# Shaping a minibinder against a DUF296 protein

The target is a DUF296 domain-containing protein from Chloroflexota, possibly one domain of a longer chain.

Target sequence: MQTIHFKRGQSYLFRLPPGEDLVVGLYRVCREQNIACGAFQVHGAVRNATVGHLDQESGQVQRRVLDGEHDLVQCTGNVSSEGDSFSVHAYAVLSDREGRVTAGKLLEAEVFVAEVFCQELRGRVPVRTQDPETGLSLWPPA

Starting 65-residue minibinder: QEPEYDENFTKREQFRYFFRKFLKEYPGIAKSNYLGYKYTGFKKFLKENGVDFSLEDLKKLFFNQ

Predicted complex (target, then binder):
């Protein structure tokens, strides 16, 4: 049975330091603060991001390396459990200095600026497992 | 205590070998509490040493040691 009702936990507002990977940095903070379930948003600027695009027919993720400086126009995601660890999933909209926009699952990016808001959720933490219908690592459906 | 590189290493043993070598070469990063510095630094180290790792394997090293 999927738990969909949570109590509001602690709210966090912080900055990741330049040079740290954004996704690994979010994981680090969640681990340090013991945030096992929550939602976050990030604003800032990154370098050398990699985004993923799911091919829904094949289930394969196509990767695109975004060399150089990009504004992190939008980045949102969640943290939950997967196996014995925390699982951080983020999606982003990025723009380069020529105004080109790329969006997708944010797989990695070196931080220049990353200002983070995170809302912890308290309750039975959803656990990602392989979903038989999609083949993806997902929580059970509601 | 670290063994020399062995061509028969599993992927995990290979990553551990290069990661320990990386930390020895960059002691300032090794002392850092910022896990993401280790990630970005190790990627650069792997590129410099001609070692090709998948993104999934790198993340397993940092999340499920």
């Amino acid at each position: 049975m999927q738990t969909i009702h949570f109590k509001r936990g602690q709210s966090y507002l912080f900055r990741l330091p330049p040079g740290e990977d954004l996704v690994v940095g979010l994981y680090r903070v969640c681990r340090e603060q013991n945030i096992a379930c929550g939602a976050f948003q990030v604003h800032g600027a990154v370098r050398n991001a990699t985004v993923g695009h799911l091919d829904q027919e094949s289930g394969q993720v196509q990767r695109r390396v975004l060399d150089g400086e990009h504004d992190l126009v939008q980045c949102t995601g969640n943290v939950s459990s997967e196996g014995d660890s925390f699982s951080v999933h983020a999606y982003a909209v990025l723009s380069d200095r020529e105004g080109r926009v790329t969006a997708g699952k944010l797989l990695e990016a070196e931080v220049f600026v990353a200002e983070v808001f995170c809302q912890e959720l308290r309750g039975r933490v959803p656990v990602r497992t392989q979903d038989p219908e999609t083949g993806l690592s997902l929580w059970p459906p509601a | 205590q670290e063994p020399e590189y062995d061509e028969n290493f599993t992927k995990r043993e290979q990553f551990r070998y290069f990661f320990r070598k990386f930390l020895k070469e960059y002691p300032g990063i090794a002392k850092s509490n910022y896990l993401g510095y280790k990630y970005t630094g190790f990627k650069k180290f792997l590129k410099e040493n001609g070692v090709d790792f998948s993104l999934e394997d790198l993340k397993k090293l940092f999340f499920n040691q």

The target's site spans a loop (Pro17 to Asp21), a helix bearing Val24, Tyr27 and Arg28, and strands carrying Arg63, Leu107, Glu108 and Glu110. All structures and binding effects here were computed, not measured.

Each design was compared with the parent sequence, the best one up to that point. Substituted residues belong to the binder, and the partners they touch belong to the target.

## 1. Tyr37→Val, Leu55→Val

In the binder's third helix, Tyr37 lay against Pro17, Gly19 and Glu20 and hydrogen-bonded to the Pro18 backbone. In its fourth, Leu55 touched Arg63, Leu107 and Glu108. Predicted binding was stronger, and this became the parent sequence. Val37 kept only Glu20 and Val55 only Glu108, while binder Thr40 gained a hydrogen bond to the Asp21 backbone. Smaller side chains may have let the helices settle better.

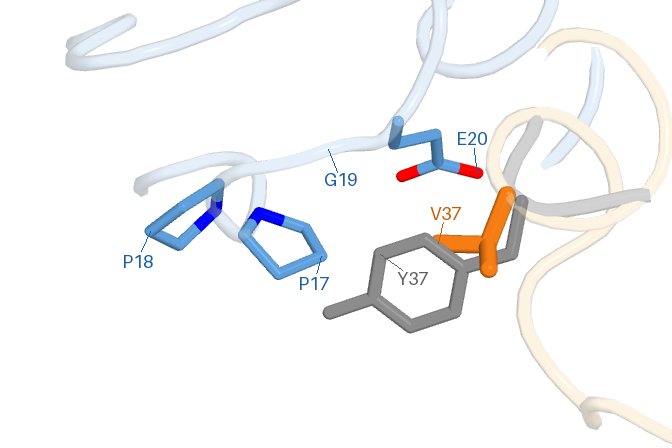
Tyr37→Val beside target Pro17 to Glu20, with the old side chain gray, the new one orange and target residues blue. Dashes in these pictures mark polar contacts in a single prediction; the discussion ignores those that don't recur across predictions.

## 2. Val37→Tyr, Lys59→Tyr

Val37 touched Glu20, and Lys59, in the fourth helix, hydrogen-bonded to the Leu107 backbone. The design scored far below the parent sequence. Tyr37 recovered its loop contacts, but Tyr59 traded its hydrogen bond for contact with Val23, and binder Thr40 lost its bond to Asp21. Those losses may have outweighed the added packing.

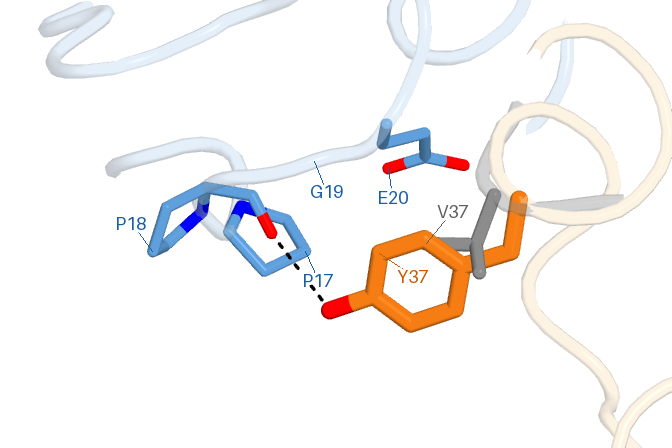
Val37→Tyr beside target Pro17 to Glu20.

## 3. Gly36→Ala, Val55→Ser

Gly36, in the third helix, hydrogen-bonded through its backbone to Glu20 and Asp21; Val55 rested on Glu108. The modelled interaction got weaker. The binder shifted, Ala36 touched Glu20 without either bond, and Ser55 only grazed Leu107. Even a methyl group may crowd this close backbone approach.

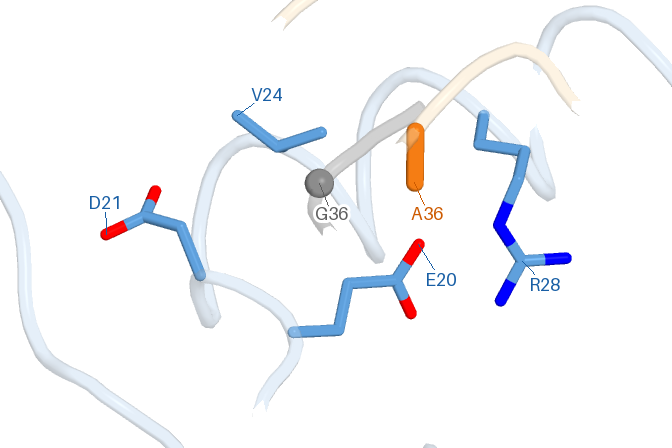
Gly36→Ala near target Glu20, Asp21, Val24 and Arg28.

## 4. Leu35→Gln, Gly36→Ile

Leu35, next to the loop-binding Gly36, lay across Val24, Tyr27 and Arg28. Predicted binding was much weaker, with no reliable placement of the binder. Glutamine probably suited that largely nonpolar patch poorly, and branched isoleucine may have obstructed the loop.

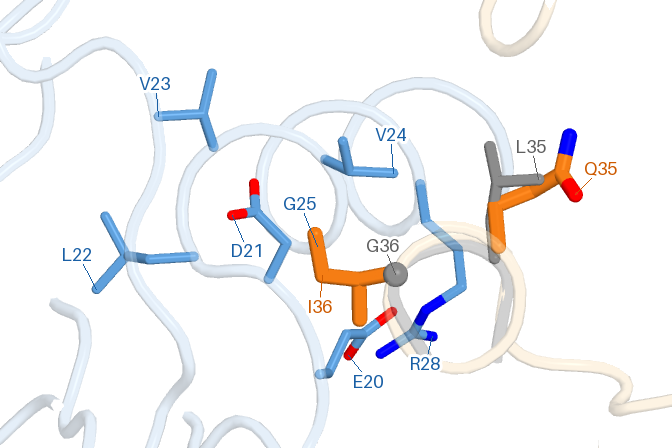
Gly36→Ile and Leu35→Gln overlaid on the earlier pose, near target Glu20 to Gly25 and Arg28.

## 5. Ser54→Lys, Glu56→Arg

Ser54, in a binder loop, had no steady partner, while Glu56 in the fourth helix formed a salt bridge with Arg63. This design was predicted to bind far more weakly. Its position was uncertain, plausibly because two new positive charges faced the target's arginine.

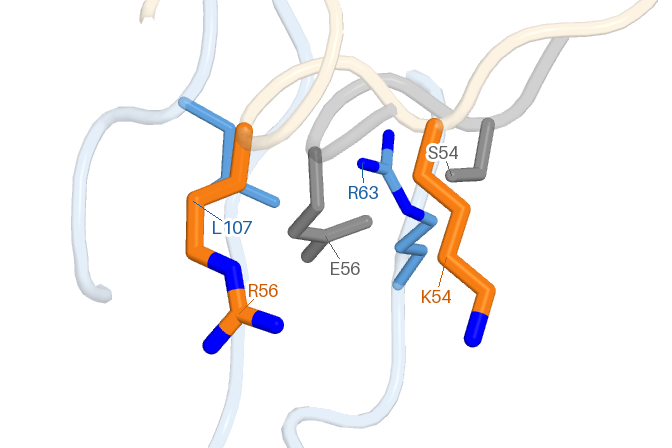
Glu56→Arg and Ser54→Lys near target Arg63 and Leu107.

## 6. Val37→Tyr, Tyr39→Phe

Val37 touched Glu20; Tyr39, on the same helix, contacted Asp21 and Val24 and hydrogen-bonded to Glu108. The pair scored well below the parent sequence. Tyr37 regained its loop contacts and Phe39 kept its packing, but the Glu108 bond vanished, as did a salt bridge from binder Lys44 to Glu110. The missing hydroxyl may have mattered.

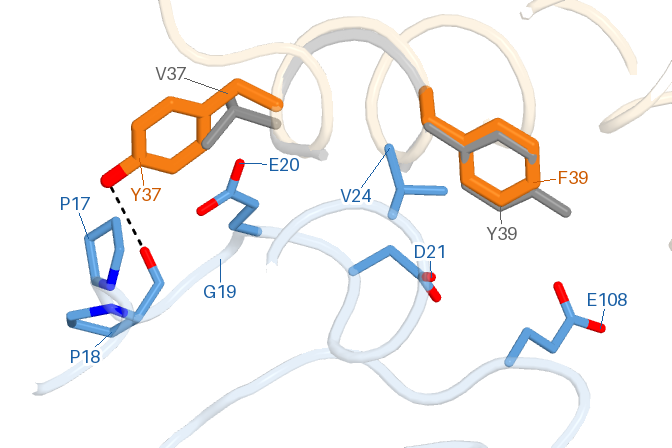
Val37→Tyr and Tyr39→Phe with target Pro17 to Asp21, Val24 and Glu108.

## 7. Tyr34→Lys, Gly36→Arg

Tyr34, in the loop before the third helix, covered Pro17, Glu20 and Arg28, while Gly36 bonded to Glu20 and Asp21. The modelled interaction got much weaker. In a shifted pose, Lys34 had no steady partner, and Arg36 touched Glu20 and bonded to the Pro18 backbone. Positive charge near the acidic loop apparently could not replace the original fit.

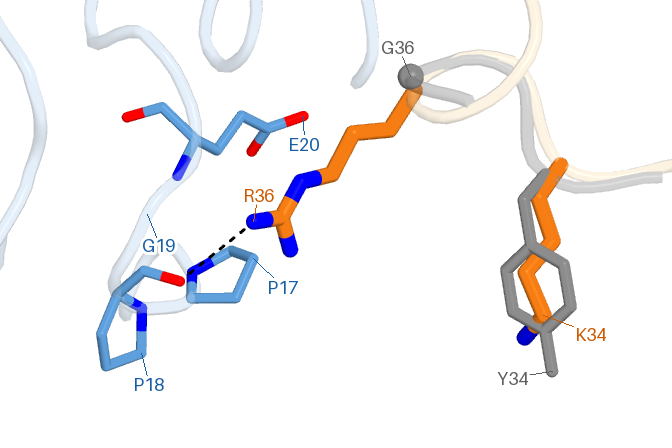
Gly36→Arg and Tyr34→Lys near target Pro17 to Glu20, with the old binder overlaid on the new pose.

## 8. Tyr34→Ala, Ser54→Ala

Tyr34 spanned Pro17, Glu20 and Arg28, whereas Ser54 had no lasting contact. Predicted binding was weaker. Ala34 hardly reached Glu20 and Arg28, and Ala54 just brushed Arg63. Losing the ring's broad surface was the likelier cause.

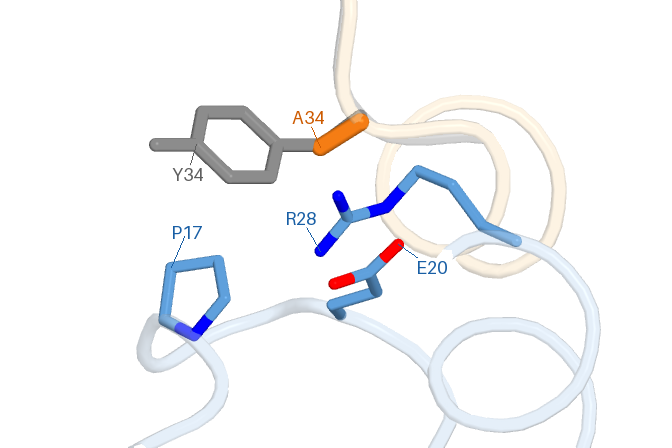
Tyr34→Ala near target Pro17, Glu20 and Arg28.

## 9. Gly36→Tyr, Val55→His, Lys59→Trp, Phe63→Trp

Gly36 bonded to the target loop, Val55 touched Glu108, Lys59 bonded to Leu107, and Phe63, in the fourth helix, lay on Val24 and Tyr27. The design scored far below the parent sequence. No dependable pose emerged; four larger side chains may have overfilled the interface.

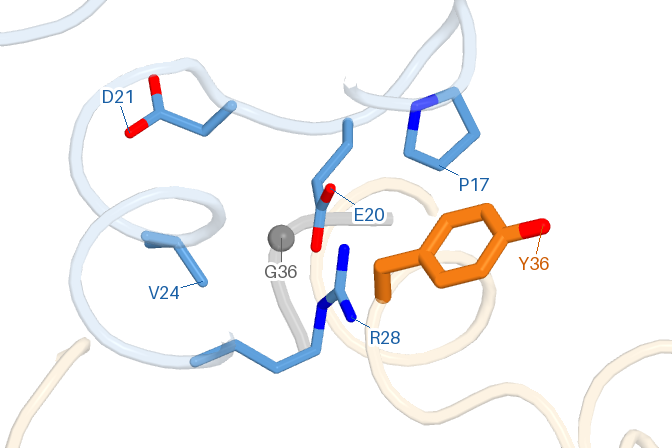
Gly36→Tyr near target Pro17, Glu20, Asp21, Val24 and Arg28.

## 10. Tyr34→Asn, Gly36→His

Tyr34 supplied packing against Pro17, Glu20 and Arg28, and Gly36 supplied backbone hydrogen bonds. The variant was predicted to bind much more weakly and could not be placed with confidence. Shrinking one residue while enlarging the other probably disrupted both holds on the loop.

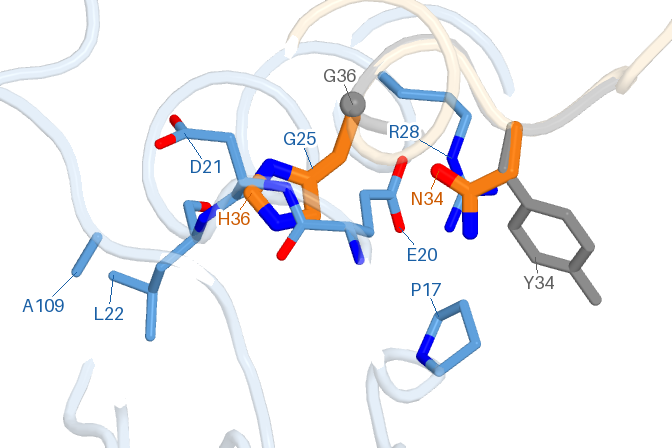
Gly36→His and Tyr34→Asn overlaid on the earlier pose, near target Pro17, Glu20, Asp21 and Arg28.

## 11. Lys59→Gln, Phe63→Leu

Lys59 bonded to the Leu107 backbone, and Phe63 contacted Val24 and Tyr27. The modelled interaction got stronger, making this the new parent sequence. Gln59 preserved the hydrogen bond and added contact with Val24, while Leu63 kept Tyr27. A neutral donor may sit more comfortably beside nonpolar Val24, though neither substitution was tested alone.

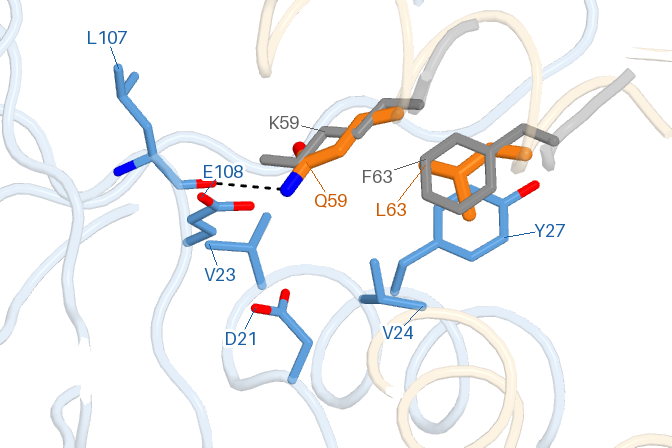
Lys59→Gln and Phe63→Leu near target Val24, Tyr27 and Leu107.

## 12. Asn8→Ser, Gly36→Ala, Val55→Lys, Phe62→Trp

Asn8, in a loop, had no steady partner. Gly36 bonded to Glu20 and Asp21, Val55 now touched Leu107 and Glu108, and Phe62, in the fourth helix, grazed Val24. Predicted binding was far weaker, and the pose was unresolved. Crowding at position 36 was again plausible, but four changes obscured the cause.

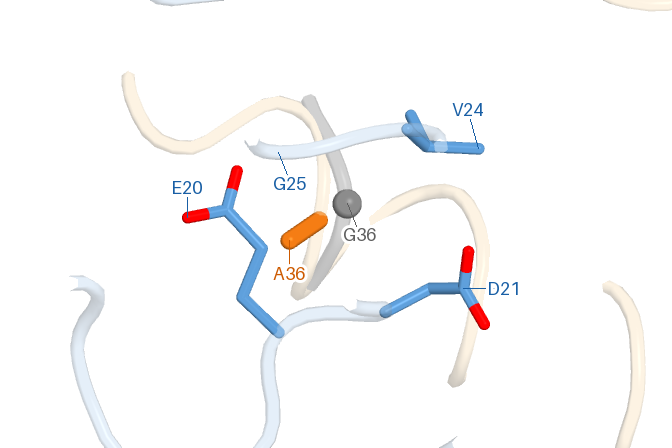
Gly36→Ala overlaid on the earlier pose, near target Glu20, Asp21, Val24 and Gly25.

## 13. Tyr39→Phe, Leu63→Phe

Tyr39 touched Asp21 and Val24 and bonded to Glu108; Leu63 rested on Tyr27. This design scored below the parent sequence. Phe63 reached Val24, Tyr27, Arg28 and Phe86, but Phe39 retained only Val24, and the binder moved, taking its Tyr34 off the target loop. Extra packing seemingly did not repay those losses.

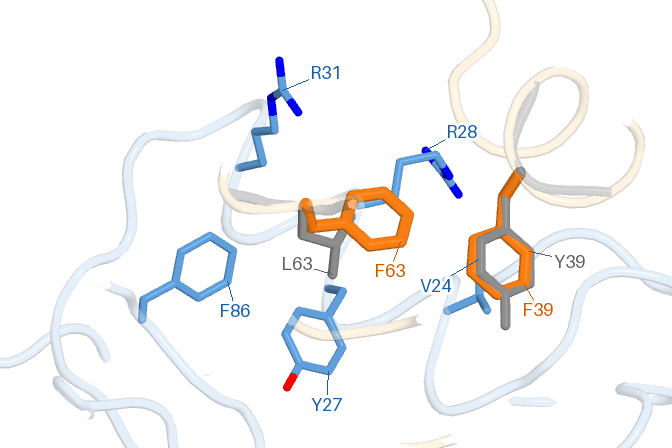
Leu63→Phe and Tyr39→Phe near target Val24, Tyr27, Arg28 and Phe86, with the old binder overlaid on the new pose.

## 14. Gly36→Asn, Glu56→Lys

Gly36 bonded to Glu20 and Asp21, and Glu56 paired with Arg63. The modelled interaction got far weaker, leaving no trustworthy pose. Asparagine may have crowded the loop, and lysine would be expected to repel the arginine.

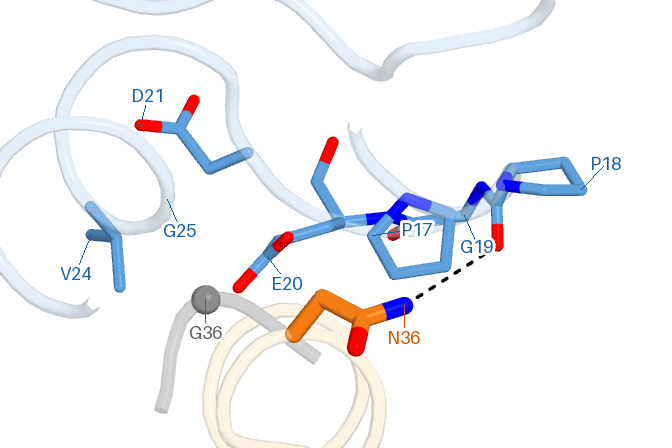
Gly36→Asn near target Pro17 to Asp21 and Val24.

## 15. Leu35→Lys, Gln59→Leu

Leu35 lay on Val24, Tyr27 and Arg28, while Gln59 touched Val24 and bonded to Leu107. The design was predicted to bind far more weakly, with no settled position. Lysine likely brought unwelcome charge near Arg28, and leucine's side chain cannot donate a hydrogen bond.

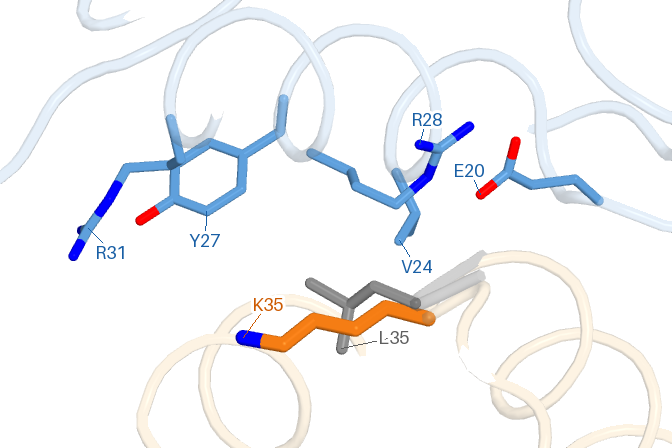
Leu35→Lys near target Val24, Tyr27, Arg28 and Arg31.

## 16. Tyr39→Gln, Phe62→Leu

Tyr39 linked Asp21, Val24 and Glu108; Phe62 only skimmed Val24. Predicted binding was much weaker. Gln39 made marginal contact with Asp21 and Val24 and no bond to Glu108, and Leu62 had no steady partner. Glutamine probably lacked tyrosine's reach and flat packing surface.

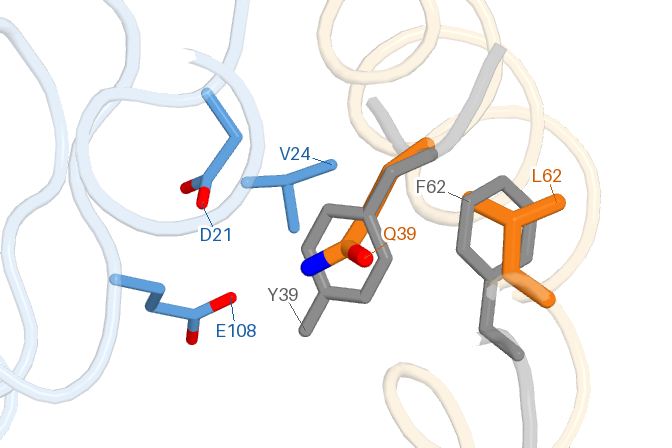
Tyr39→Gln and Phe62→Leu near target Asp21, Val24 and Glu108.

## 17. Tyr34→Phe, Lys43→Leu

Tyr34 touched Pro17, Glu20 and Arg28, and Lys43, in the third helix, formed a salt bridge with Glu108. The variant scored below the parent sequence. Phe34 lost Glu20, and Leu43 scarcely met Glu108. Removing the charge pair was a plausible cost.

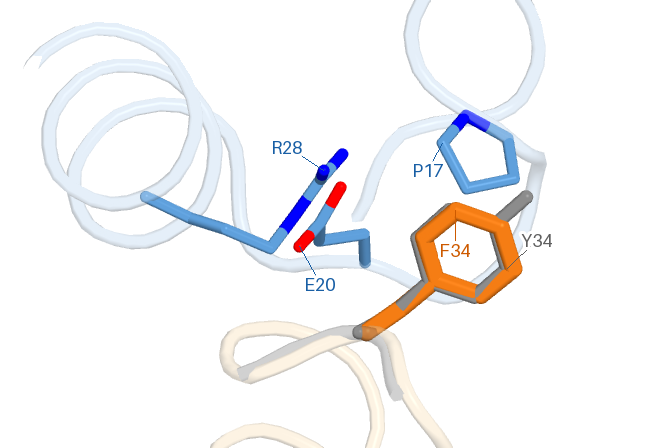
Tyr34→Phe near target Pro17, Glu20 and Arg28.

## 18. Tyr34→Phe, Val37→Ala

Both Tyr34 and Val37 touched Glu20, with Tyr34 also covering Pro17 and Arg28. The modelled interaction got weaker. Phe34 kept all those partners, while Ala37 only brushed the loop. Alanine may have been too small, although the lost hydroxyl could also have contributed.

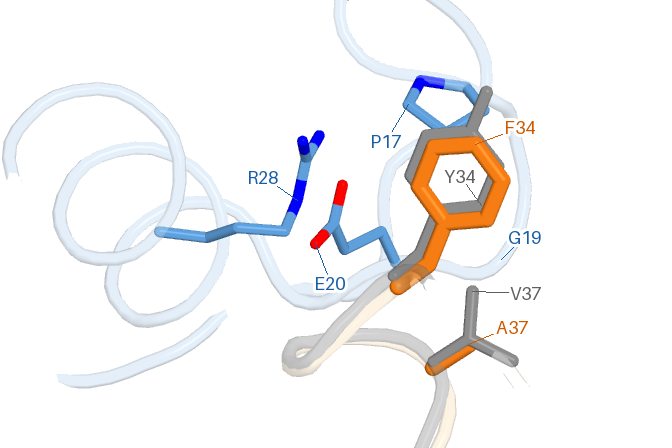
Tyr34→Phe and Val37→Ala near target Pro17, Gly19, Glu20 and Arg28.

## 19. Thr40→Leu, Gly41→Ala, Ser54→Glu, Phe62→Val

In the third helix, Thr40 bonded to the Gly19 and Asp21 backbones and touched Glu110, while Gly41 had no steady partner. Ser54 now grazed Arg63, and Phe62 grazed Val24. The design was predicted to bind more tightly and was kept. Leu40 gave up the hydrogen bonds but lay against Asp21 and Glu110, and Glu54 formed a salt bridge with Arg63. Ala41 and Val62 made no lasting contacts. The added charge pair, leucine's packing or alanine's preference for helices could each have helped.

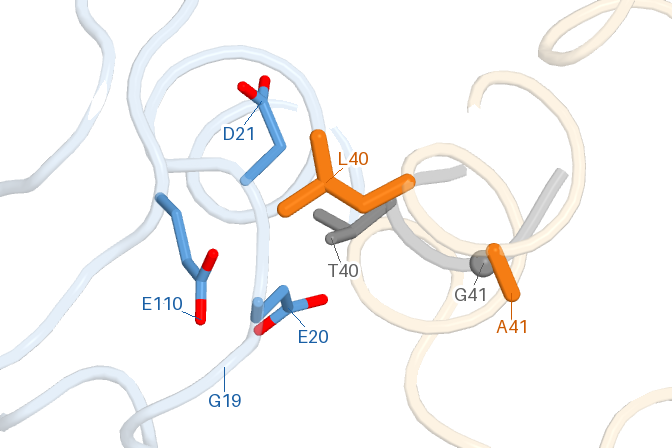
Thr40→Leu and Gly41→Ala near target Gly19, Glu20, Asp21 and Glu110.

## What the target wants

Design 19, which also inherited the substitutions of designs 1 and 11, was the best overall. It scored far above the start, with a confidently modelled interface.

Final sequence: QEPEYDENFTKREQFRYFFRKFLKEYPGIAKSNYLGVKYLAFKKFLKENGVDFEVEDLQKLVLNQ

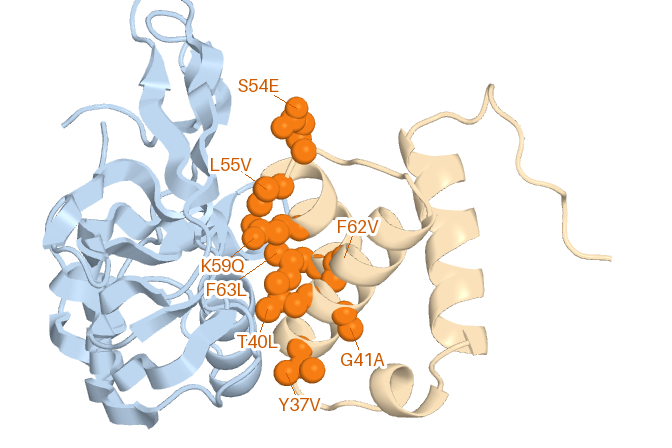
The final complex, with the target pale blue, the binder pale orange and side chains differing from the start as orange spheres.

Because substitutions always came in groups, preferences at single positions are inferences. At the target's loop, the predictions favor binder Gly36, whose backbone bonds to Glu20 and Asp21, flanked by Tyr34, compact Val37 and Leu40. Against the target's helix, they favor nonpolar Leu35 and Leu63.

On the strands, they favor matched polar partners: binder Tyr39 and Lys43 for Glu108, Gln59 for the Leu107 backbone, and Glu54 and Glu56 for Arg63, with small Val55 against Leu107 and Glu108.

The predictions argue against any side chain at binder position 36, polar residues at 35, positive charge facing target Arg63, and replacing either Tyr34 or Tyr39. Larger rings that added contacts were no guarantee of stronger predicted binding.